# Shaping a nanobody against DsrE

How does a binder cover exposed hydrocarbon without stranding the charges beside it? This site mixes leucines, valine and tyrosines with acidic side chains, across helices and loops. Burying nonpolar surface pays, but polar groups that lose their water need new partners.

The target is sulfur reduction protein DsrE from a Candidatus Bathyarchaeota archaeon: MVKILIVISKPPSSRVVDGFYITLGIVGEVEVNIILIDDGVYCAIRGQKGLNMPSVEDCIYSLYPEARVYAYKSSLVSRGVEPIEIVEIVKTIDEDEALKLIRSSEVIINI

The starting binder is a nanobody: QVQLQESGGGLVQPGGSLRLSCAASGTSSSLLAAGWYRQAPGKERELVASINILSSAYYAESVEGRFTISRDNVKNTLYLQMNSLKPEDTAMYYCRDFFTSSWGQGTQVTVSS

Backbone model:
């Protein structure tokens, strides 16, 4: 089974939501994980509204646990995002965990 | 457009049970991935339970073991079975369709002696 890592480095947008829709099309066929880095960690903030489209929060819950979302701790800290602000099922990971996730993935897709 | 109608709320004693229903109608997808949220006075709306596209369920820690989410694809209906209700479960409960980003109008659950 192919292991895919989707890297999201940009804040919430229609392109990011489209990336989640692609994941919906393949979940259950391949193993998919999503890592949020840099400005992508803003995608983990709960309570954001998706005007005329699903919010990223909706996308995260529509896939959990078959596709899991991780937020890079260093990116959260540098942007002042507190744990209470994050969608509950997004796991915060440190550098060592992020490296393990990258090394275990056979395909890496940057969005 | 999807229309969502919640029902089944009411006043119940601590330790009691309620079953919430959310019926979906309209021309779009029908609760393929959906969840129940709640909002107590003065608090933010929070996810209580969700059911994903592959029918896997997630529960907030505060309700795990007491609440059960389920879906009837024939009736196009989402359910929330709430057992062992506590006063802190008092809230307006909302159904949300994750693909259409639709909310229902809510159904009030009040747990009080």
């Amino acid at each position: 089974m192919v292991k895919i890592l989707i890297v999201i480095s940009k804040p919430p947008s229609s392109r990011v939501v489209d990336g989640f829709y692609i994941t919906l099309g393949i979940v259950g066929e391949v193993e998919v994980n999503i890592i949020l880095i840099d400005d992508g960690v803003y995608c983990a903030i709960r309570g954001q509204k998706g005007l005329n489209m699903p919010s990223v929060e909706d996308c995260i819950y529509s896939l959990y646990p078959e596709a899991r979302v991780y937020a890079y701790k260093s990116s959260l800290v540098s942007r002042g995002v507190e744990p209470i602000e994050i969608v509950e099922i997004v796991k915060t990971i440190d550098e060592d965990e992020a490296l393990k996730l990258i090394r275990s993935s056979e395909v890496i897709i940057n969005i | 457009q999807v229309q969502l109608q919640e029902s089944g709320g009411g006043l119940v004693q601590p330790g009691g049970s309620l079953r919430l229903s959310c019926a979906a109608s309209g021309t779009s997808s029908s609760l393929l991935a959906a969840g129940w949220y709640r909002q107590a006075p003065g608090k933010e709306r929070e996810l209580v339970a969700s059911i994903n596209i592959l029918s896997s369920a997630y529960y907030a820690e505060s309700v795990e073991g007491r609440f059960t989410i389920s879906r009837d694809n024939v009736k196009n209906t989402l359910y929330l079975q709430m057992n062992s209700l506590k006063p802190e479960d008092t809230a307006m409960y909302y159904c949300r369709d994750f693909f259409t980003s639709s909310w229902g109008q809510g159904t009030q659950v009040t747990v009080s002696s």

Numbering runs sequentially along each chain, without an antibody scheme, and residues are the binder's unless marked as the target's. All structures and outcomes are computed, and none is confirmed by experiment. Each round modifies the working design, the best so far.

## Round 1: I53→Q, L54→N, S101→N

Problem: In CDR2, I53 touches target L24 and shares a backbone hydrogen bond with target S62, while L54 meets target V27 and E66. CDR3's S101 hydrogen-bonds to target D58 and the target M53 backbone. What is the predicted effect of three amides?

Solution: Negative, and strongly so. No reliable pose emerges. Polar groups may suit the target's leucine and valine poorly, though no substitution is isolated.

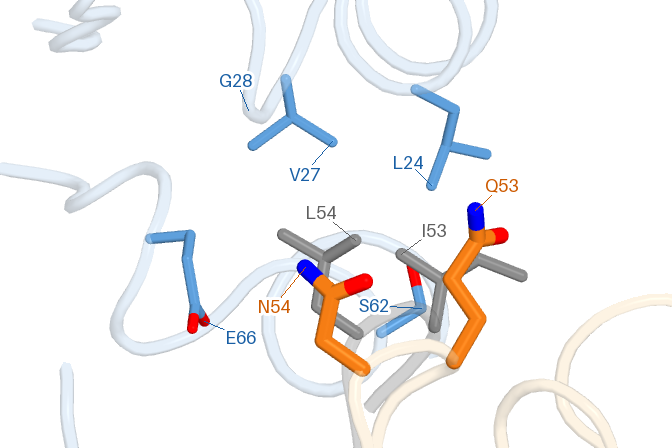
I53→Q and L54→N overlaid on the earlier pose near target L24, V27 and E66, with old side chains gray, new ones orange and target residues blue. These views use one predicted model apiece and draw its polar contacts as dashes; a bond that most other predictions lack is treated as absent in the text.

## Round 2: A33→Y, L54→N, Y58→I

Problem: CDR1's A33 touches target S62, and L54 target V27 and E66. CDR2's Y58 lies against target Y61, Y64 and I89 and hydrogen-bonds to target E88. Do these substitutions make the binder stick better?

Solution: No, predicted binding is far worse, with no dependable placement. Crowding at 33, polarity at 54 or the missing ring at 58 could each contribute.

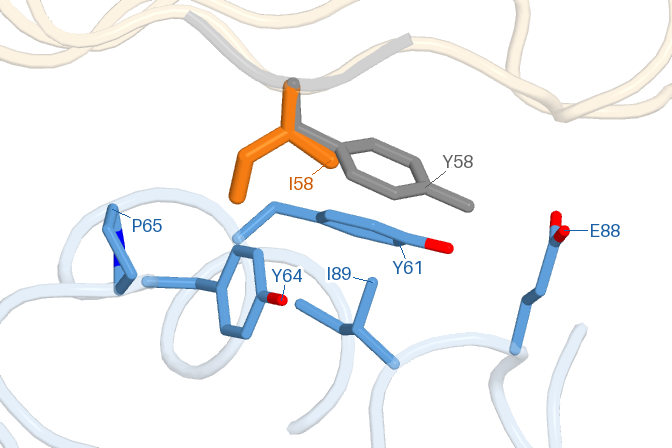
Y58→I overlaid on the earlier pose near target Y61, Y64, E88 and I89.

## Round 3: L54→R, R96→Y, F99→Y

Problem: L54 contacts target V27 and E66. In CDR3, R96 forms a salt bridge with target D58, and F99 touches target L24. Does this variant attach better?

Solution: No, it is predicted to attach far less well, and its position is uncertain. Tyrosine cannot replace arginine's charge, one plausible cause among three changes.

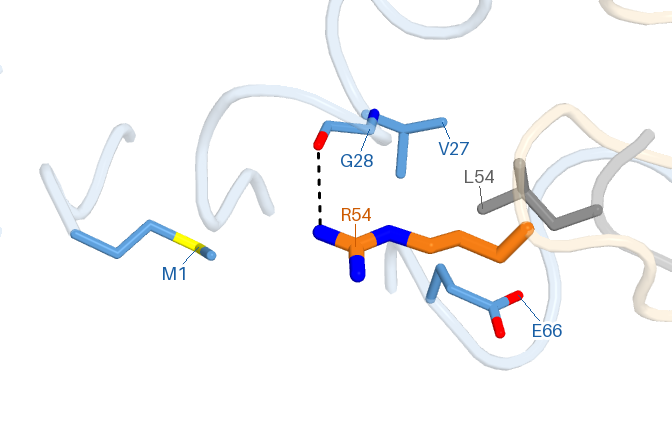
L54→R with target V27, G28 and E66.

## Round 4: N52→F

Problem: CDR2's N52 sits against target S62 and hydrogen-bonds to target E66 and the target Y64 backbone. Is the phenylalanine variant a stronger binder, weaker, or unchanged?

Solution: Much weaker, by prediction. This substitution alone leaves no credible pose, suggesting that the ring is too large here or strands the asparagine's polar partners.

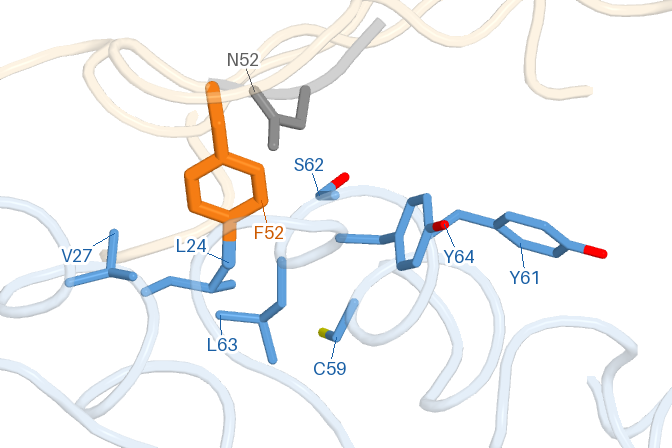
N52→F with target S62, L63 and Y64.

## Round 5: N52→K, L54→F, F98→V

Problem: N52 contacts target S62, Y64 and E66, and L54 target V27 and E66. CDR3's F98 rests against target D58, Y61 and S62. Would this variant bind any differently?

Solution: Yes, far more weakly in the prediction, with no settled pose. Lysine could in principle pair with target E66, but may not fit. The other substitutions cloud the cause.

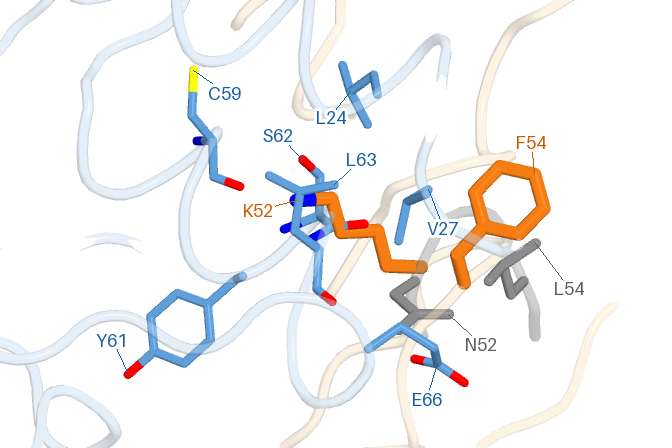
L54→F and N52→K overlaid on the earlier pose near target V27, S62 and E66.

## Round 6: N52→Y, I53→T, Y58→M

Problem: N52 and I53 both meet target S62, I53 also touches target L24, and Y58 spans target Y61, Y64, E88 and I89. How should this variant rank against the working design?

Solution: Far below it in predicted binding, and without a trustworthy pose. Given round 4, a ring at 52 may be explanation enough.

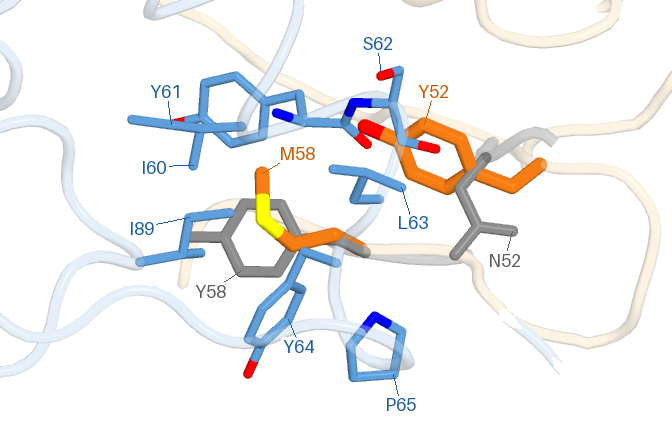
N52→Y and Y58→M overlaid on the earlier pose near target Y61, S62 and Y64.

## Round 7: F98→H

Problem: F98 covers target D58, Y61 and S62. Histidine offers a smaller, more polar ring. What is its effect?

Solution: Negative, by a large predicted margin. The binder has no convincing placement, so phenylalanine's broad nonpolar face probably matters more than simply having a ring.

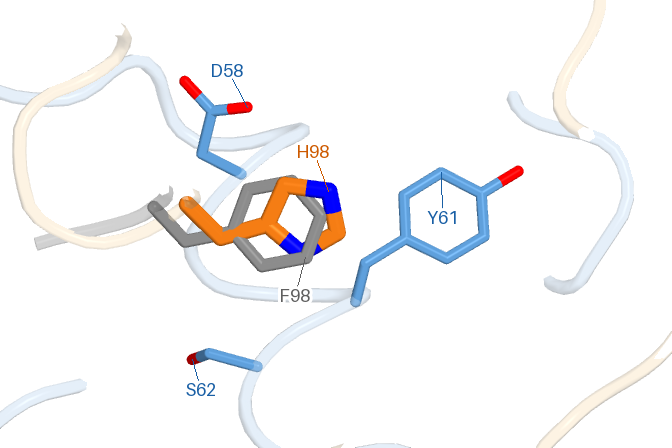
F98→H with target D58, Y61 and S62.

## Round 8: F99→G

Problem: The neighboring F99 leans on target L24. Does removing its side chain help the binder stick?

Solution: No, predicted binding stays roughly where it is. G99 only grazes target P54, and nearby contacts reshuffle: F98 leaves target S62, while S101 trades the backbone of target M53 for that of target S55. This ring appears dispensable, but the working design keeps it.

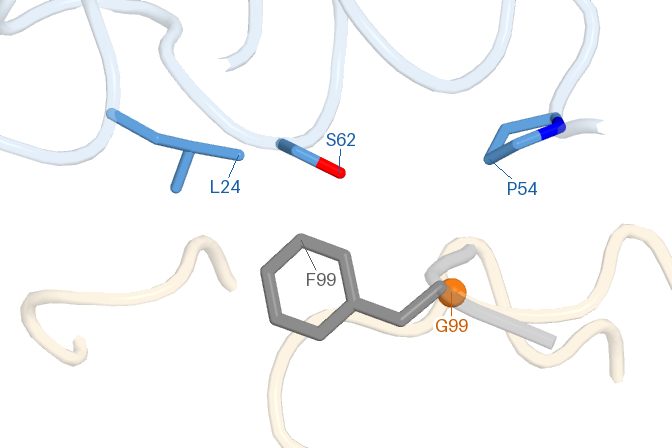
F99→G with target L24, P54 and S62.

## Round 9: A33→T, S101→G

Problem: A33 touches target S62, and S101 hydrogen-bonds to target D58 and the target M53 backbone. Does the binder attach better after both substitutions?

Solution: Yes, it is predicted to attach better, and both enter the working design. T33 adds a hydrogen bond to target S62, while G101 merely brushes the target loop around M53. R96 now bonds to that methionine's backbone, and framework Y37 and W103 meet target K49. Hydrogen bonds from Y37 to target E57 and I53 to target S62 disappear. The new hydroxyl or a resettled CDR3 could explain the gain.

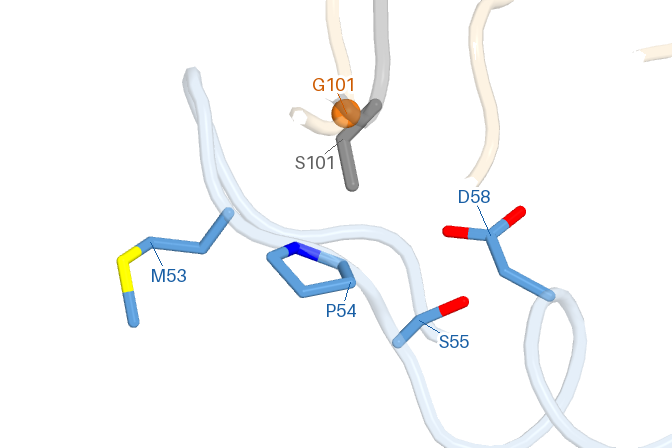
S101→G with target M53, P54, S55 and D58.

## Round 10: S50→I, T100→N

Problem: CDR2's S50 now only skims target Y61, and CDR3's T100 lightly touches target N52, M53 and P54. Stronger, weaker or no change?

Solution: Far weaker in the model, which finds no reliable pose. The old contacts do not explain this, though light contact need not mean room for isoleucine.

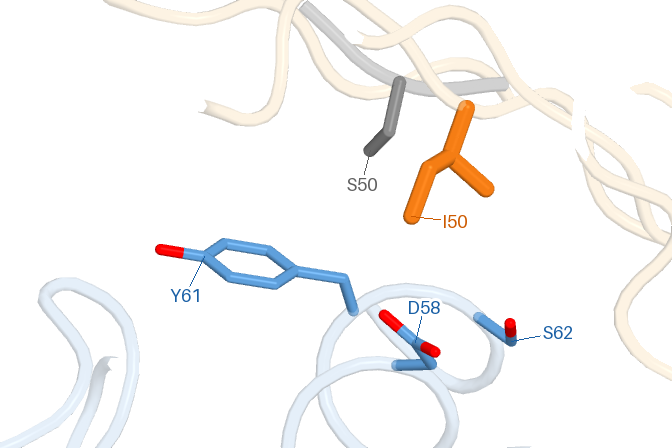
S50→I with target D58, Y61 and S62.

## Round 11: N52→M, L54→H

Problem: N52 now hydrogen-bonds to target E66 and the backbones of target S62 and Y64, while L54 touches target E66. Would these replacements alter binding?

Solution: Yes, it is expected to weaken greatly, and the pose is unresolved. Another long side chain at 52 suggests crowding, though histidine may share responsibility.

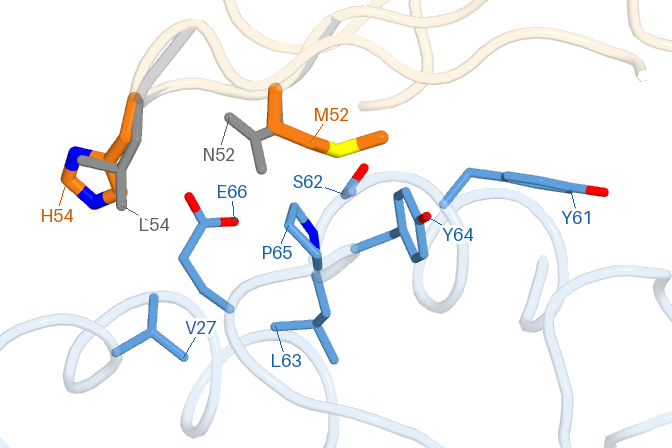
N52→M and L54→H overlaid on the earlier pose near target S62, Y64 and E66.

## Round 12: Y58→A

Problem: Y58 lies against target Y61, Y64 and I89, with a hydrogen bond to target E88. Where should the alanine variant rank?

Solution: Below the working design in predicted binding. A58 still touches both target tyrosines but reaches neither target I89 nor E88. New contacts, including a backbone hydrogen bond from binder E61 to target E88, apparently fail to compensate.

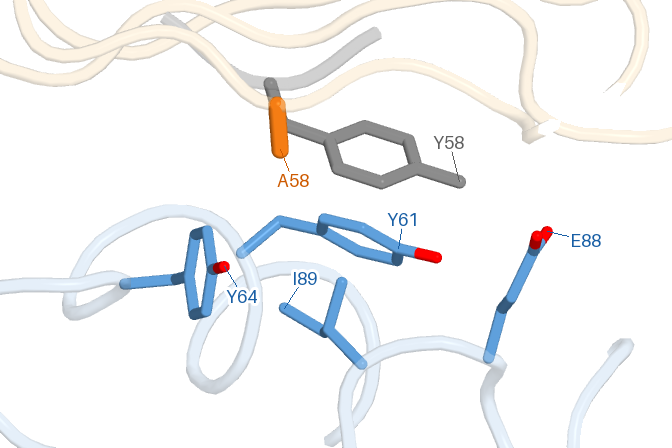
Y58→A with target Y61, Y64, E88 and I89.

## Round 13: Y58→V

Problem: Valine offers more hydrocarbon than alanine in place of Y58, which spans that same patch. What is its effect?

Solution: Negative, the prediction says. V58 likewise touches only target Y61 and Y64. Tyrosine's reach and hydroxyl probably supply what both smaller residues lack.

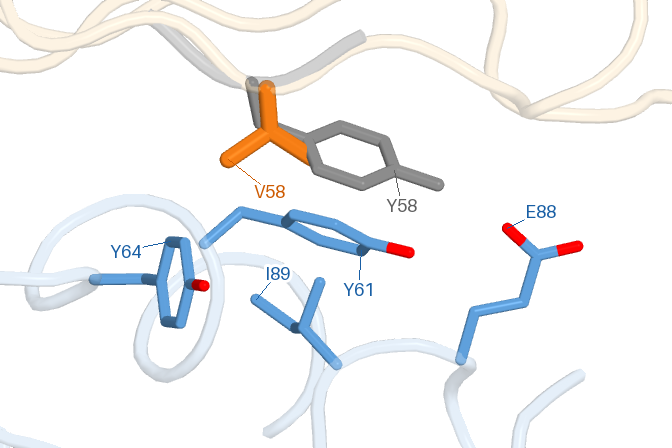
Y58→V with target Y61, Y64, E88 and I89.

## Round 14: T33→A, N52→T, I53→V

Problem: T33 hydrogen-bonds to target S62, N52 to target S62, Y64 and E66, and I53 grazes target L24. Do these more compact residues stick better?

Solution: No, modelled binding is far worse, with no dependable pose. Threonine branches close to the backbone and may fit badly at 52, but this round cannot single it out.

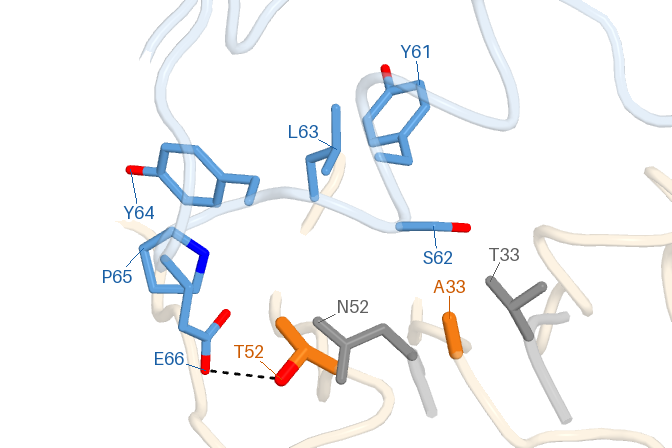
N52→T and T33→A with target S62, Y64 and E66.

## Round 15: Y58→K, F99→Y, G101→V

Problem: Y58 holds its patch around target Y64 and E88, F99 now touches target Y21, and G101 brushes the loop around target M53. Does this variant attach better?

Solution: No, it is predicted to attach much less well and lacks a credible pose. Losing Y58 probably contributes, and valine may crowd the target loop.

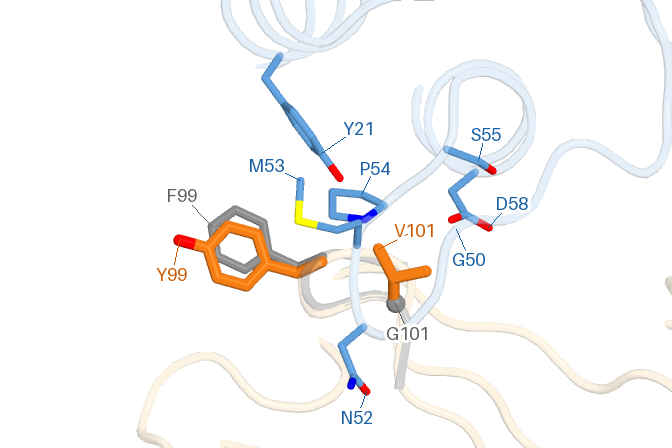
F99→Y and G101→V overlaid on the earlier pose near target Y21, M53 and P54.

## Round 16: T33→A, I53→V, A57→P

Problem: T33 bonds to target S62, I53 grazes target L24, and CDR2's A57 skims target Y64. Stronger, weaker or no change?

Solution: No change in predicted binding, so the working design stands. A33 keeps touching target S62 without the hydrogen bond, V53 meets target L24 and bonds to the target S62 backbone, and P57 makes no lasting contact. These trades may cancel. Tolerance of A33 and V53 here points toward N52→T as the trouble in round 14.

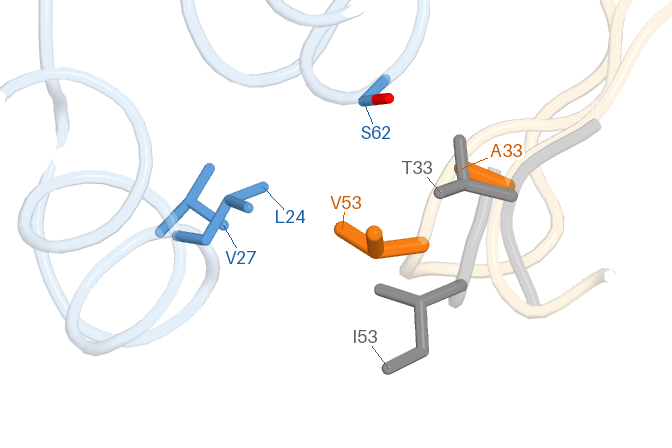
I53→V and T33→A with target L24, V27 and S62.

## Round 17: N52→S

Problem: N52 hydrogen-bonds to target E66 and the backbones of target S62 and Y64. Would serine bind any differently?

Solution: Yes, more strongly by prediction, and it joins the working design. S52 keeps only the bond to target E66, but I53 regains its backbone bond with target S62, L54 returns to target V27, and Y37 bonds to target E57 again. A small, unbranched residue seems to let CDR2 settle better.

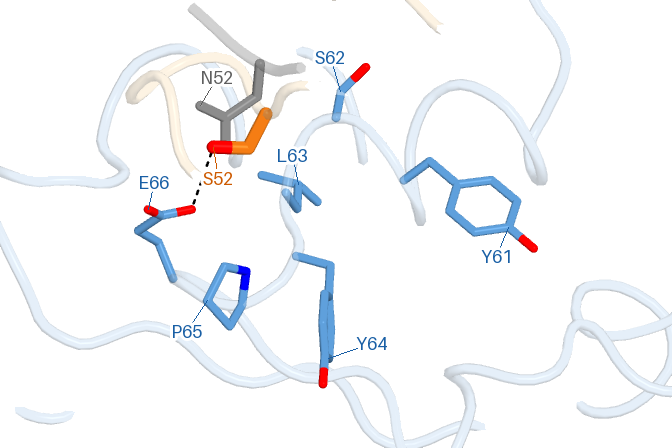
N52→S with target S62, Y64 and E66.

## Round 18: L31→I, S52→A, S55→G

Problem: S52 hydrogen-bonds to target E66, while CDR1's L31 and CDR2's S55 have no stable target contact. How should this variant rank?

Solution: Above the working design in predicted binding, and all three carry forward. A52 nestles against target L63 and E66, and the backbones of I53, L54 and G55 hydrogen-bond to that glutamate. L54 also reaches target G28, Y37 loses target E57, and I31 makes no steady contact. Alanine's size and glycine's flexibility may let the loop cradle the carboxylate, though their shares cannot be separated.

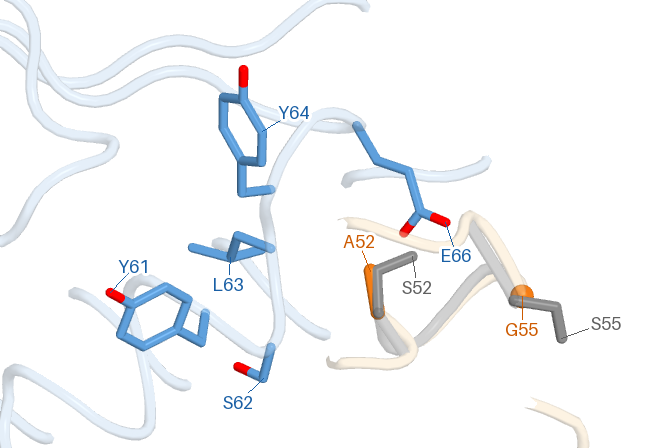
S52→A and S55→G with target L63, Y64 and E66.

## Round 19: S50→T, F98→W

Problem: S50 skims target Y61, and F98 covers target D58, Y61 and S62. What is the effect of enlarging both?

Solution: Negative, with a large predicted loss. T50 still only skims target Y61. W98 leaves that tyrosine and spreads onto target Y21, L24, P54 and C59. Meanwhile Y37 loses target K49, A52 target L63, and R96 its bond to target M53. The larger ring may displace the binder, though threonine is not cleared.

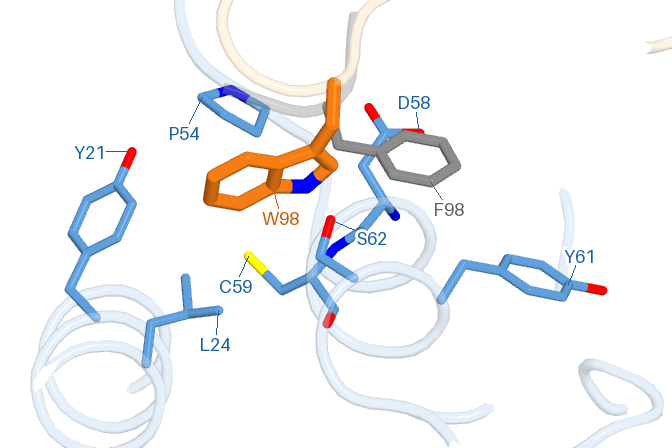
F98→W with target Y21, L24, D58, Y61 and S62.

## What this target asks of a binder

The best design comes from round 18 and carries L31→I, A33→T, N52→A, S55→G and S101→G. Its interface is confidently modelled, and its predicted binding is far better than the start's.

Its sequence is: QVQLQESGGGLVQPGGSLRLSCAASGTSSSILTAGWYRQAPGKERELVASIAILGSAYYAESVEGRFTISRDNVKNTLYLQMNSLKPEDTAMYYCRDFFTGSWGQGTQVTVSS

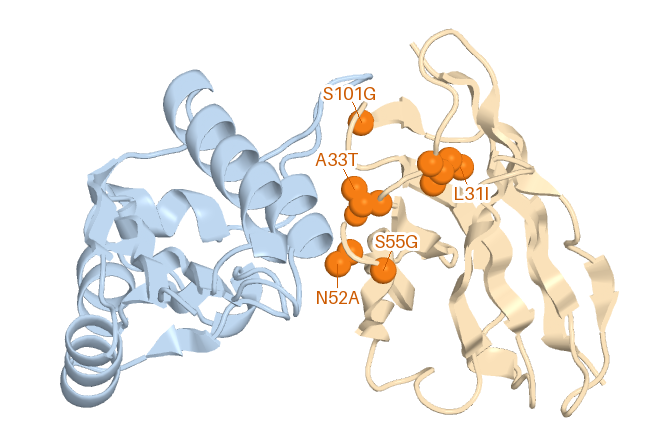
The final complex, with the target pale blue, the binder pale orange and side chains that differ from the start as orange spheres.

The predictions favor a compact CDR2 that surrounds target E66 with hydrogen bonds, using a small residue at 52, glycine at 55 and serine at 56. Nonpolar residues at 53 and 54 cover target L24, V27 and G28.

They also favor two particular rings: Y58, reaching from the target tyrosines to target E88 and I89, and F98 over target D58, Y61 and S62. The ring at 99 appears optional. In supporting roles, R96 pairs with target D58 and framework E44 with target R46, while Y37 and W103 flank target K49. Threonine at 33 and glycine at 101 are favored as a pair.

The clearest things to avoid are bulk at 52, shortening Y58 and histidine at 98. Threonine at 52, larger residues at 50, polar ones at 53 or 54, and tryptophan at 98 also fare poorly in the predictions, though only alongside other substitutions.